The starting design is a nanobody directed at a bacterial MoaF-like domain-containing protein.

Target sequence: MPTIEYMASNTPSPYVFPAVGNLYEVDYGGDLLVRLEFHSISSLTIYGMKGKYKDFVETVKIEVTPLRQDVFMVAWQEENQTTVVHVEDFGKGVIYANITKPGNEFMRIEGPFRRVE

Starting nanobody: EVQLVESGGGLVQPGGSLRLSCAASGRTISTENMGWYRQAPGKGRELVAGIYGSFGITGYADSVKGRFTISRDNAKNTLYLQMNSLRPEDTAVYYCAFGTRFWIRSSDSSVDYWGQGTLVTVSS

This is the structural model for those sequences.
């Protein structure tokens, strides 16, 4: 049987979250044009850019879970108890969002996103 | 402990200008969400201008848009409000605020720290 050569384990992780230090804009349609500023893998500021959410700003603690190369799950809860789960696909440039608001309102939305800064 | 100290208030004639300052200590403001609130006699506090995050995204209440400019100097850890074309209805105590949630069109804000306030009086 051929001997399997041992590969060094110092290969960089393919699951590095690429968004830290950057500002993104996601367009979910309607009034939901949102900017996302990732301060770290644990901190995000959300900006409402138009309509009834215009000038909304909230900084939240986030949890980032790498799913695969260029695809990350990002989850948080807002002060008003809105719970958000993103799947952020940096390869395709799309965010899928599951949003549960107080009073059991549930939204499944998606939109293109791009780096703005 | 975070402390916010406002200065620069005073008496000014209509059409005049003032610059308010808010010196912050205990925390660096360069990536934070900050705003200026005002409270006229007998009224609630209202958010009139905010500056947010590392990129300095700003928002203004419609009543001050075009007349007021919010800014910050990260090296001095200081927030500013340049108030031009002042009107009697701008008379209020102005407060510097630091928090996680700001929404100019709503009372739905979460302010963690307030300054002591500085009085601006605009009188003809």
């Amino acid at each position: 049987m051929p001997t399997i050569e041992y590969m060094a384990s110092n290969t960089p992780s393919p699951y590095v979250f690429p968004a830290v230090g950057n500002l993104y804009e996601v367009d979910y349609g309607g009034d939901l044009l949102v900017r996302l500023e990732f301060h770290s893998i644990s901190s995000l500021t959300i900006y409402g850019m138009k309509g009834k959410y215009k000038d909304f700003v909230e900084t939240v603690k986030i949890e980032v879970t790498p799913l695969r190369q260029d695809v990350f799950m990002v989850a948080w809860q807002e002060e008003n108890q809105t719970t958000v789960v993103h799947v952020e696909d940096f390869g395709k440039g799309v965010i899928y969002a599951n949003i549960t608001k107080p009073g059991n309102e549930f939204m499944r939305i998606e939109g293109p996103f791009r780096r703005v800064e | 402990e975070v402390q916010l100290v406002e200065s620069g208030g005073g008496l000014v004639q209509p059409g005049g200008s003032l610059r308010l300052s808010c010196a912050a200590s205990g925390r660096t403001i360069s990536t934070e969400n900050m705003g200026w609130y005002r409270q006229a006699p007998g009224k609630g506090r209202e958010l009139v201008a905010g500056i947010y995050g590392s990129f300095g995204i700003t928002g203004y209440a419609d009543s001050v848009k075009g007349r007021f400019t919010i800014s910050r100097d990260n090296a001095k850890n200081t927030l500013y409000l340049q108030m031009n074309s002042l009107r009697p209805e701008d008379t209020a105590v102005y407060y510097c605020a630091f928090g996680t949630r700001f929404w100019i069109r709503s009372s739905d804000s979460s302010v963690d720290y307030w300054g002591q306030g500085t009085l601006v009086t605009v009188s003809s």

Residues are numbered sequentially along each chain, not by an antibody scheme. Every structure and effect on binding described here is a computed estimate, and none has been measured.

The nanobody's CDR3 loop runs along a target strand, with T100 and F102 forming backbone hydrogen bonds to the target's T59 and V57. Between them, R101 makes a salt bridge with the target's E58 and lies against F56, E79 and N80. Further along, W103 rests on the target's Y53 and F56 and hydrogen-bonds to the K54 backbone, while R105 pairs with the target's D55 and S110 touches its E79.

In CDR2, Y52 and I57 lean on the target's Y47, S54 hydrogen-bonds to its E37, and F55 covers a patch formed by N22, L23, E37 and E117. From CDR1, N33 hydrogen-bonds to the target's T59.

Each trial makes one or more replacements in the working design, the best so far, and is compared with it.

## Trial 1: Position 101

What does R101I do to the nanobody? Predicted binding is much weaker, and the replacement is dropped. The arginine reaches across the target's F56 and pairs with E58, in an acidic area that also includes E79. Isoleucine is short, branched and uncharged, and the variant has no reliable placement on the target. Both reach and charge probably matter here.

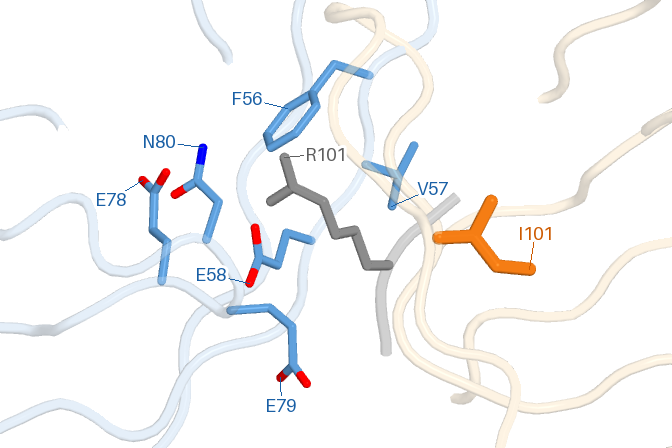
R101I is laid onto the earlier design's pose near target F56, E58 and E79, with the old side chain gray, the new one orange and target residues blue. These views use one predicted model apiece and draw its polar contacts as dashes; the description keeps to bonds found in a majority of the models.

## Trial 2: Position 52

How does Y52F, which removes a hydroxyl, compare? It is expected to be a stronger binder and becomes the working design. The ring still sits against the target's Y47 and V57, and the residue gains a backbone hydrogen bond with Y47. Elsewhere, the nanobody's I104 comes to rest on the target's D55, while W103 loses its bond to the target's K54 backbone. The hydroxyl has no evident partner, so a plain ring may suit this largely nonpolar spot better.

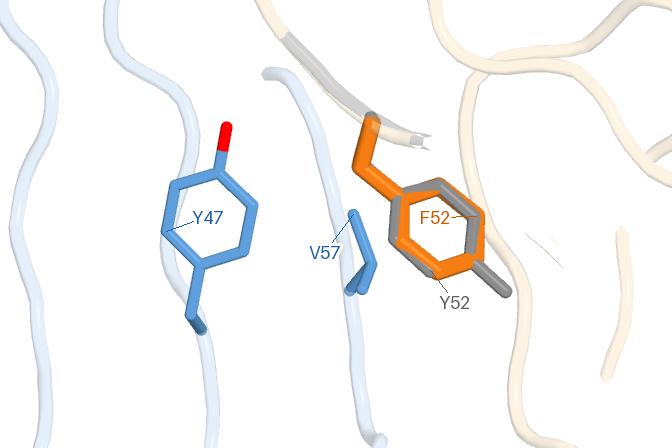
Y52F is shown beside target Y47 and V57.

## Trial 3: Positions 100 to 102

What follows from making T100Y, R101Y and F102M together? The variant is far inferior by the score and is set aside. The original residues supply backbone bonds to the target's T59 and V57 and the salt bridge to E58, and without them no convincing complex emerges. Tyrosine cannot replace the arginine's charge, and new side chains might disturb the backbone pairing, but the three effects cannot be separated.

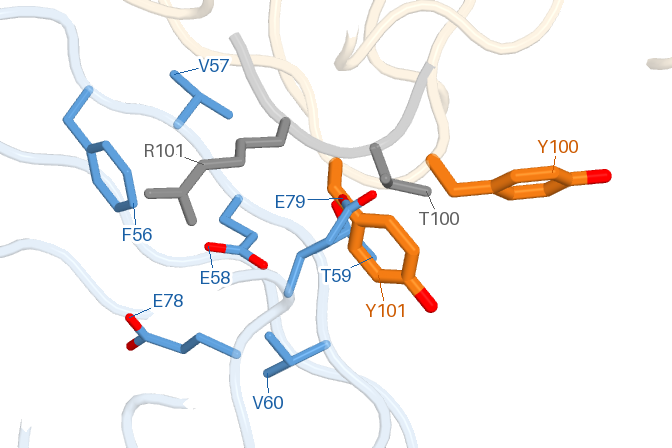
R101Y and T100Y are laid onto the earlier design's pose near target F56, V57, E58, T59 and E79.

## Trial 4: Positions 52, 106 and 110

How does the nanobody respond to F52Y, S106N and S110G? Predicted binding is far weaker, so the working design stands. Before the change, S110 hydrogen-bonds to the target's E79 and S106 has no lasting contact. Afterward, the position of the whole nanobody is uncertain. F52Y alone would only restore the starting design, which suggests that the CDR3 replacements contribute, perhaps by altering the loop's shape.

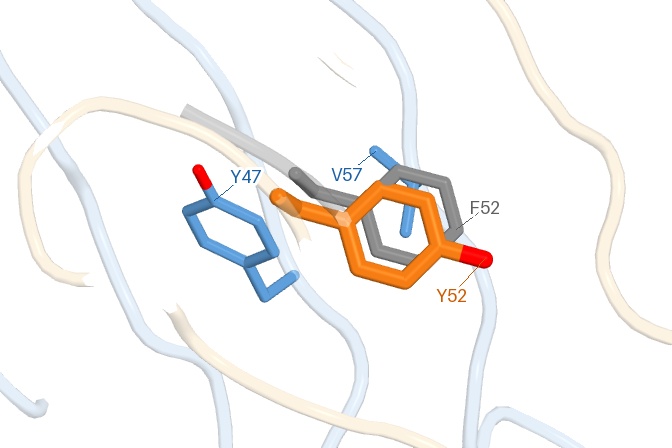
F52Y is shown with target Y47 and V57.

## Trial 5: Position 54

What happens with S54P in CDR2? This is expected to be a much weaker binder, and serine stays. The serine holds the target's E37 through both backbone and side-chain hydrogen bonds. Proline has neither a hydroxyl nor a backbone NH to offer a carboxylate, and it restricts the turn, which may explain why the variant finds no dependable binding position.

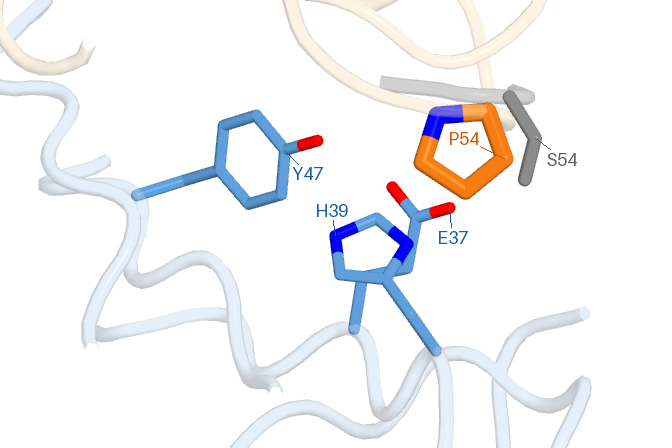
S54P is laid onto the earlier design's pose near target E37, H39 and Y47.

## Trial 6: Positions 52, 54 and 101

Where do F52Y, S54N and R101K, all chemically modest, leave the design? Predicted binding is much weaker, and none is kept. The original residues engage the target's Y47, E37 and E58 respectively, whereas the variant cannot be placed with confidence. Asparagine is polar but larger than serine, and lysine keeps the charge but lacks arginine's flat, hydrogen-bonding tip. Either difference could matter, though this trial isolates neither.

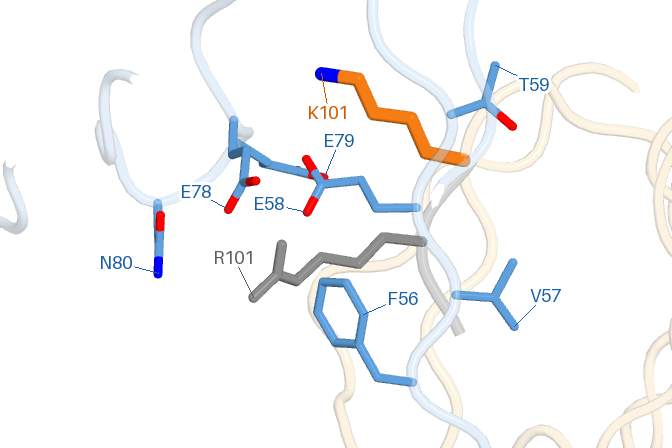
R101K is shown near target F56, E58, E79 and N80.

## Trial 7: Position 55

What is the effect of F55M? By the score it is far inferior, and phenylalanine remains. The ring lies across the target's N22, L23, E37 and E117, a mostly polar patch whose side chains still offer carbon surface. Methionine is hydrophobic too, but gives no well-defined complex. A flexible chain probably covers this patch less well than a rigid, flat ring.

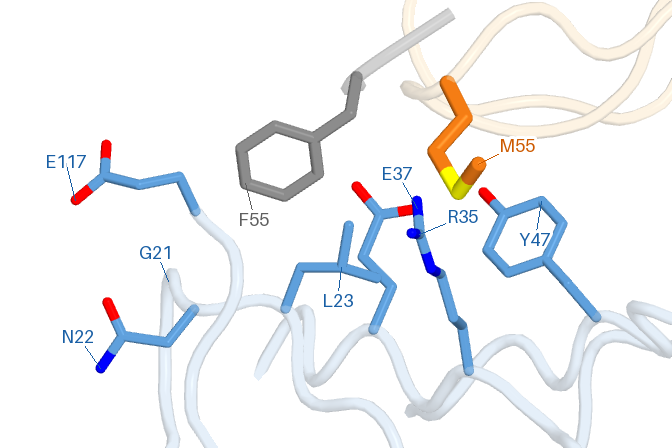
F55M is shown near target N22, L23, E37 and E117.

## Trial 8: Position 31

Does T31S in CDR1 make a difference? Predicted binding is stronger, and S31 joins the working design. Threonine and serine both only graze the target's H39, so local contacts do not explain the gain. Farther away, the nanobody's W103 recovers its hydrogen bond to the target's K54 backbone, which may reflect a small shift in how the loops sit.

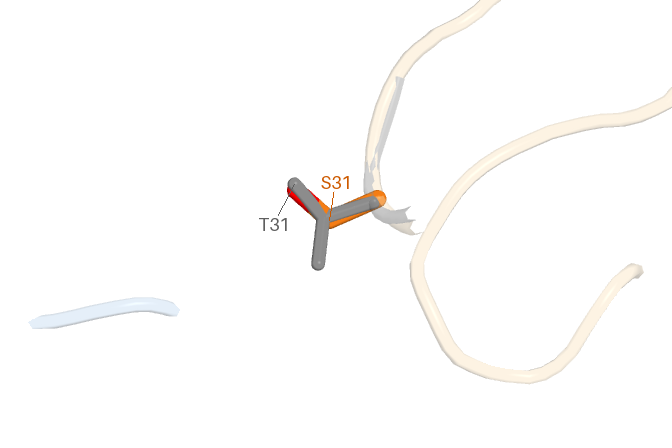
T31S is shown with no target residue close enough to be drawn.

## Trial 9: Position 103

How does W103I fare? The result is expected to be a far weaker binder and is discarded. Tryptophan spreads over the target's Y53 and F56 and bonds to the K54 backbone where the target forms a loop. Isoleucine has neither the broad aromatic face nor a side-chain hydrogen-bond donor, and no trustworthy arrangement is found. Being hydrophobic appears insufficient here.

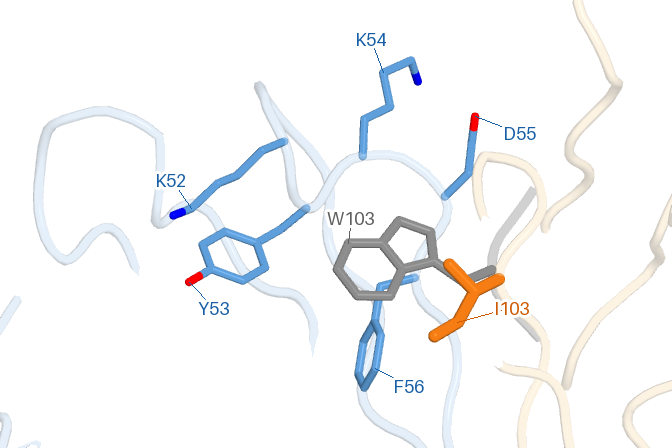
W103I is shown near target Y53, K54 and F56.

## Trial 10: Position 55

What comes of F55L? Predicted binding is much weaker, leaving the working design unchanged. With leucine in place of the ring that covers the target's N22, L23, E37 and E117, the nanobody has no settled position. Leucine is less flexible than methionine but is not flat either, which strengthens the inference that shape matters.

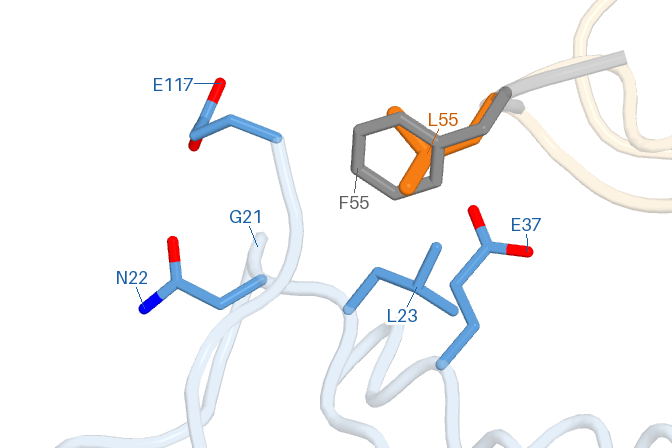
F55L is shown near target N22, L23, E37 and E117.

## Trial 11: Position 55

And F55Y, which keeps the ring and adds a hydroxyl? It is far inferior by the score and is not carried forward. Tyrosine still lies on the target's L23, E37 and E117 and adds a hydrogen bond to the G21 backbone, but it leaves N22. Meanwhile the nanobody's W103 loses its bond to the target's K54, and S110 merely touches the target's E79 instead of bonding to it. Fitting the hydroxyl may shift the nanobody, so a new hydrogen bond need not be a net gain.

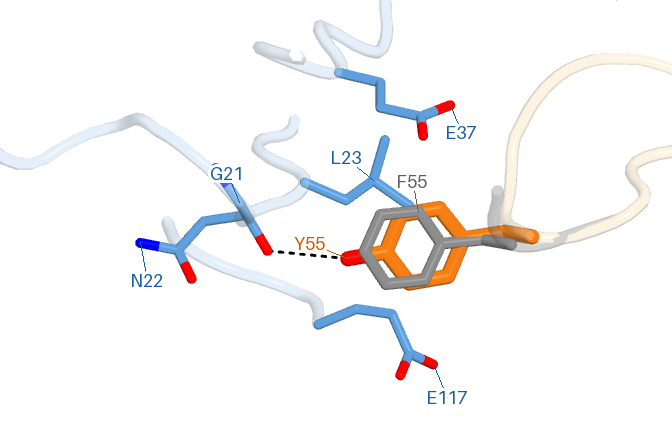
F55Y is shown with target G21, N22, L23, E37 and E117.

## Trial 12: Position 33

What does N33L change? Predicted binding is about the same, and the working design keeps asparagine. Leucine gives up the hydrogen bond to the target's T59 and instead nestles against V57 and E58. The polar contact and the nonpolar packing seem to be worth roughly the same.

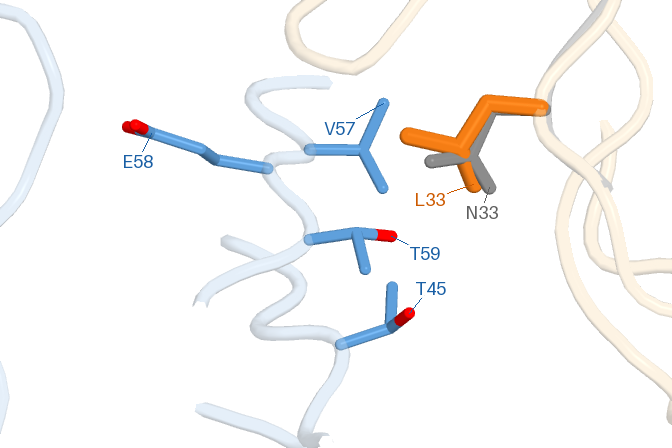
N33L is shown near target V57, E58 and T59.

## Trial 13: Positions 28, 33 and 105

What if N33L is combined with T28S and R105G? This is expected to be a much stronger binder, and all three enter the working design. L33 again trades the bond to the target's T59 for packing on V57 and E58. Position 28 has no steady contact either way. R105 by now only brushes the target's K54 and D55, so glycine sacrifices little.

Nearby, the nanobody's I104 gains a backbone-to-backbone bond with the target's D55, F102 packs against the target's V57, and R101 against its E79, although S110 loses its hydrogen bond to E79. Glycine may free CDR3 to pair further along the strand. That remains an inference: N33L alone made little difference, but neither companion is tested separately.

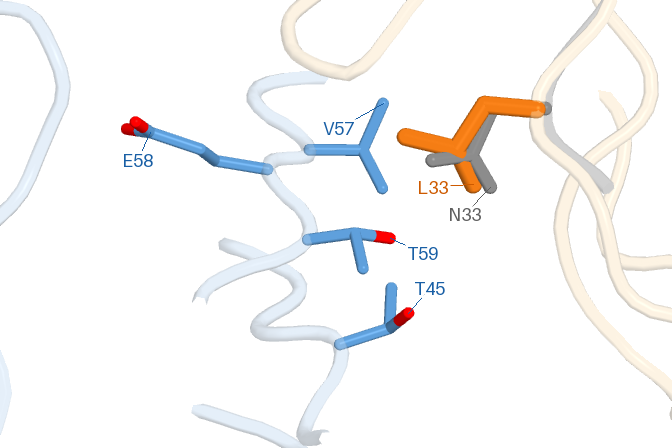
N33L is shown with target T45, V57, E58 and T59.

## Trial 14: Position 104

How does I104P affect the design? Predicted binding is far weaker, so isoleucine is retained. Proline still touches the target's D55, but the backbone bond to it is gone. With no backbone NH and little freedom to rotate, proline is probably ill suited to extending the strand pairing.

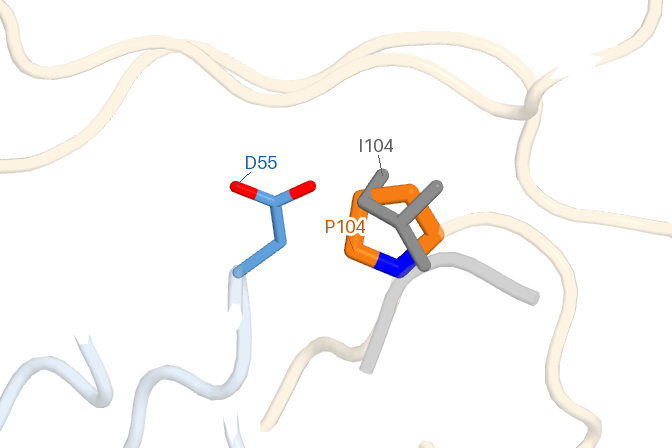
I104P is shown beside target D55.

## Trial 15: Positions 33, 55 and 104

What do L33N, F55I and I104L do together? The combination is much inferior by the score and is rejected. It alters the packing on the target's V57 and E58, the ring over its L23 patch and the residue bonded to its D55, and no credible complex results. F55I is a plausible culprit given the earlier replacements there, but it cannot be singled out.

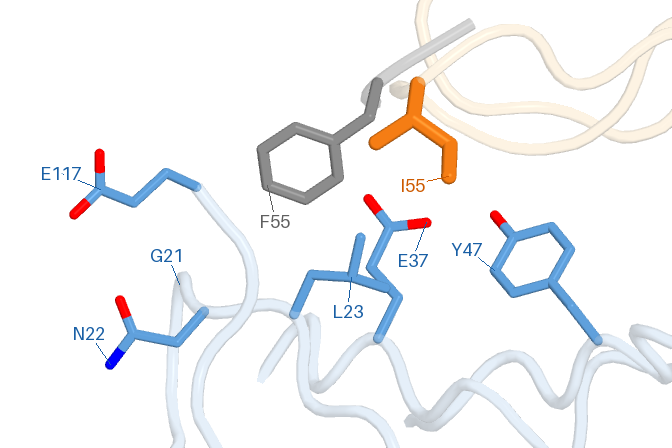
F55I is shown near target N22, L23, E37 and E117.

## Trial 16: Position 104

What about I104T, which keeps a branched side chain but makes it smaller and polar? It is expected to be a much weaker binder and is not adopted. Threonine hardly reaches the target's D55, and the backbone bond disappears. The nanobody's F102 also stops packing on the target's V57, while S110 trades packing on the target's E79 for a hydrogen bond. Threonine has a backbone NH, so that group alone is not enough. Isoleucine's nonpolar bulk may help hold the loop in its pairing shape.

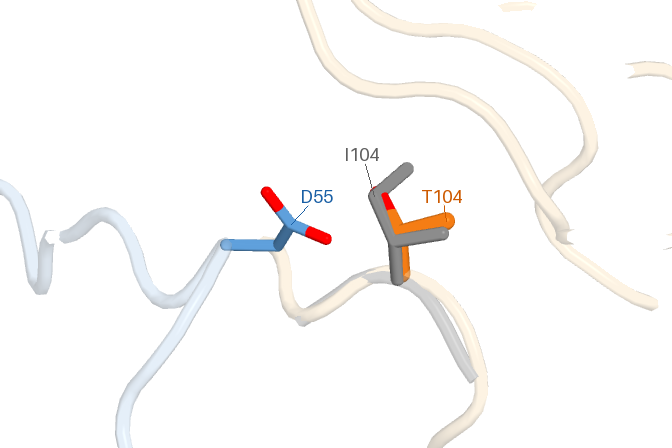
I104T is shown beside target D55.

## The resulting design

The best design overall comes from trial 13 and carries T28S, T31S, N33L, Y52F and R105G. Its predicted binding is much stronger than that of the start, and its interface is modelled with confidence.

Final nanobody: EVQLVESGGGLVQPGGSLRLSCAASGRSISSELMGWYRQAPGKGRELVAGIFGSFGITGYADSVKGRFTISRDNAKNTLYLQMNSLRPEDTAVYYCAFGTRFWIGSSDSSVDYWGQGTLVTVSS

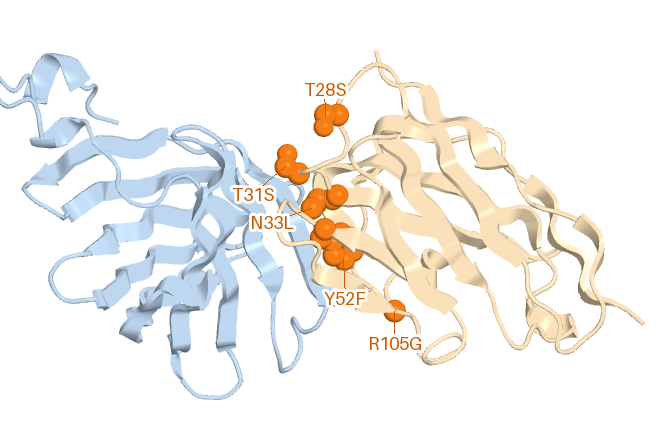
The whole final complex is shown with the target pale blue, the binder pale orange and the side chains that differ from the start as orange spheres.

## What the target asks of a binder

The predictions favor a CDR3 that pairs backbone to backbone with the target's T59, V57 and D55, through nanobody T100, F102 and I104. Along it, they favor arginine at 101 for the target's E58 and acidic surroundings, tryptophan at 103 for its Y53 and F56, and isoleucine at 104. Glycine at 105 accompanies the longer pairing, though its own contribution is unproven.

In CDR2, they favor phenylalanine at 52 by the target's Y47 and V57, serine at 54 to hydrogen-bond with its E37, and phenylalanine at 55 over N22, L23, E37 and E117. CDR1 seems more forgiving, accepting asparagine or leucine at 33 and preferring serine to threonine at 31.

The changes to avoid, by these predictions, are proline at 54 or 104, threonine at 104, isoleucine at 101 or 103, and any of the tested substitutes for the nanobody's F55, even one as similar as tyrosine.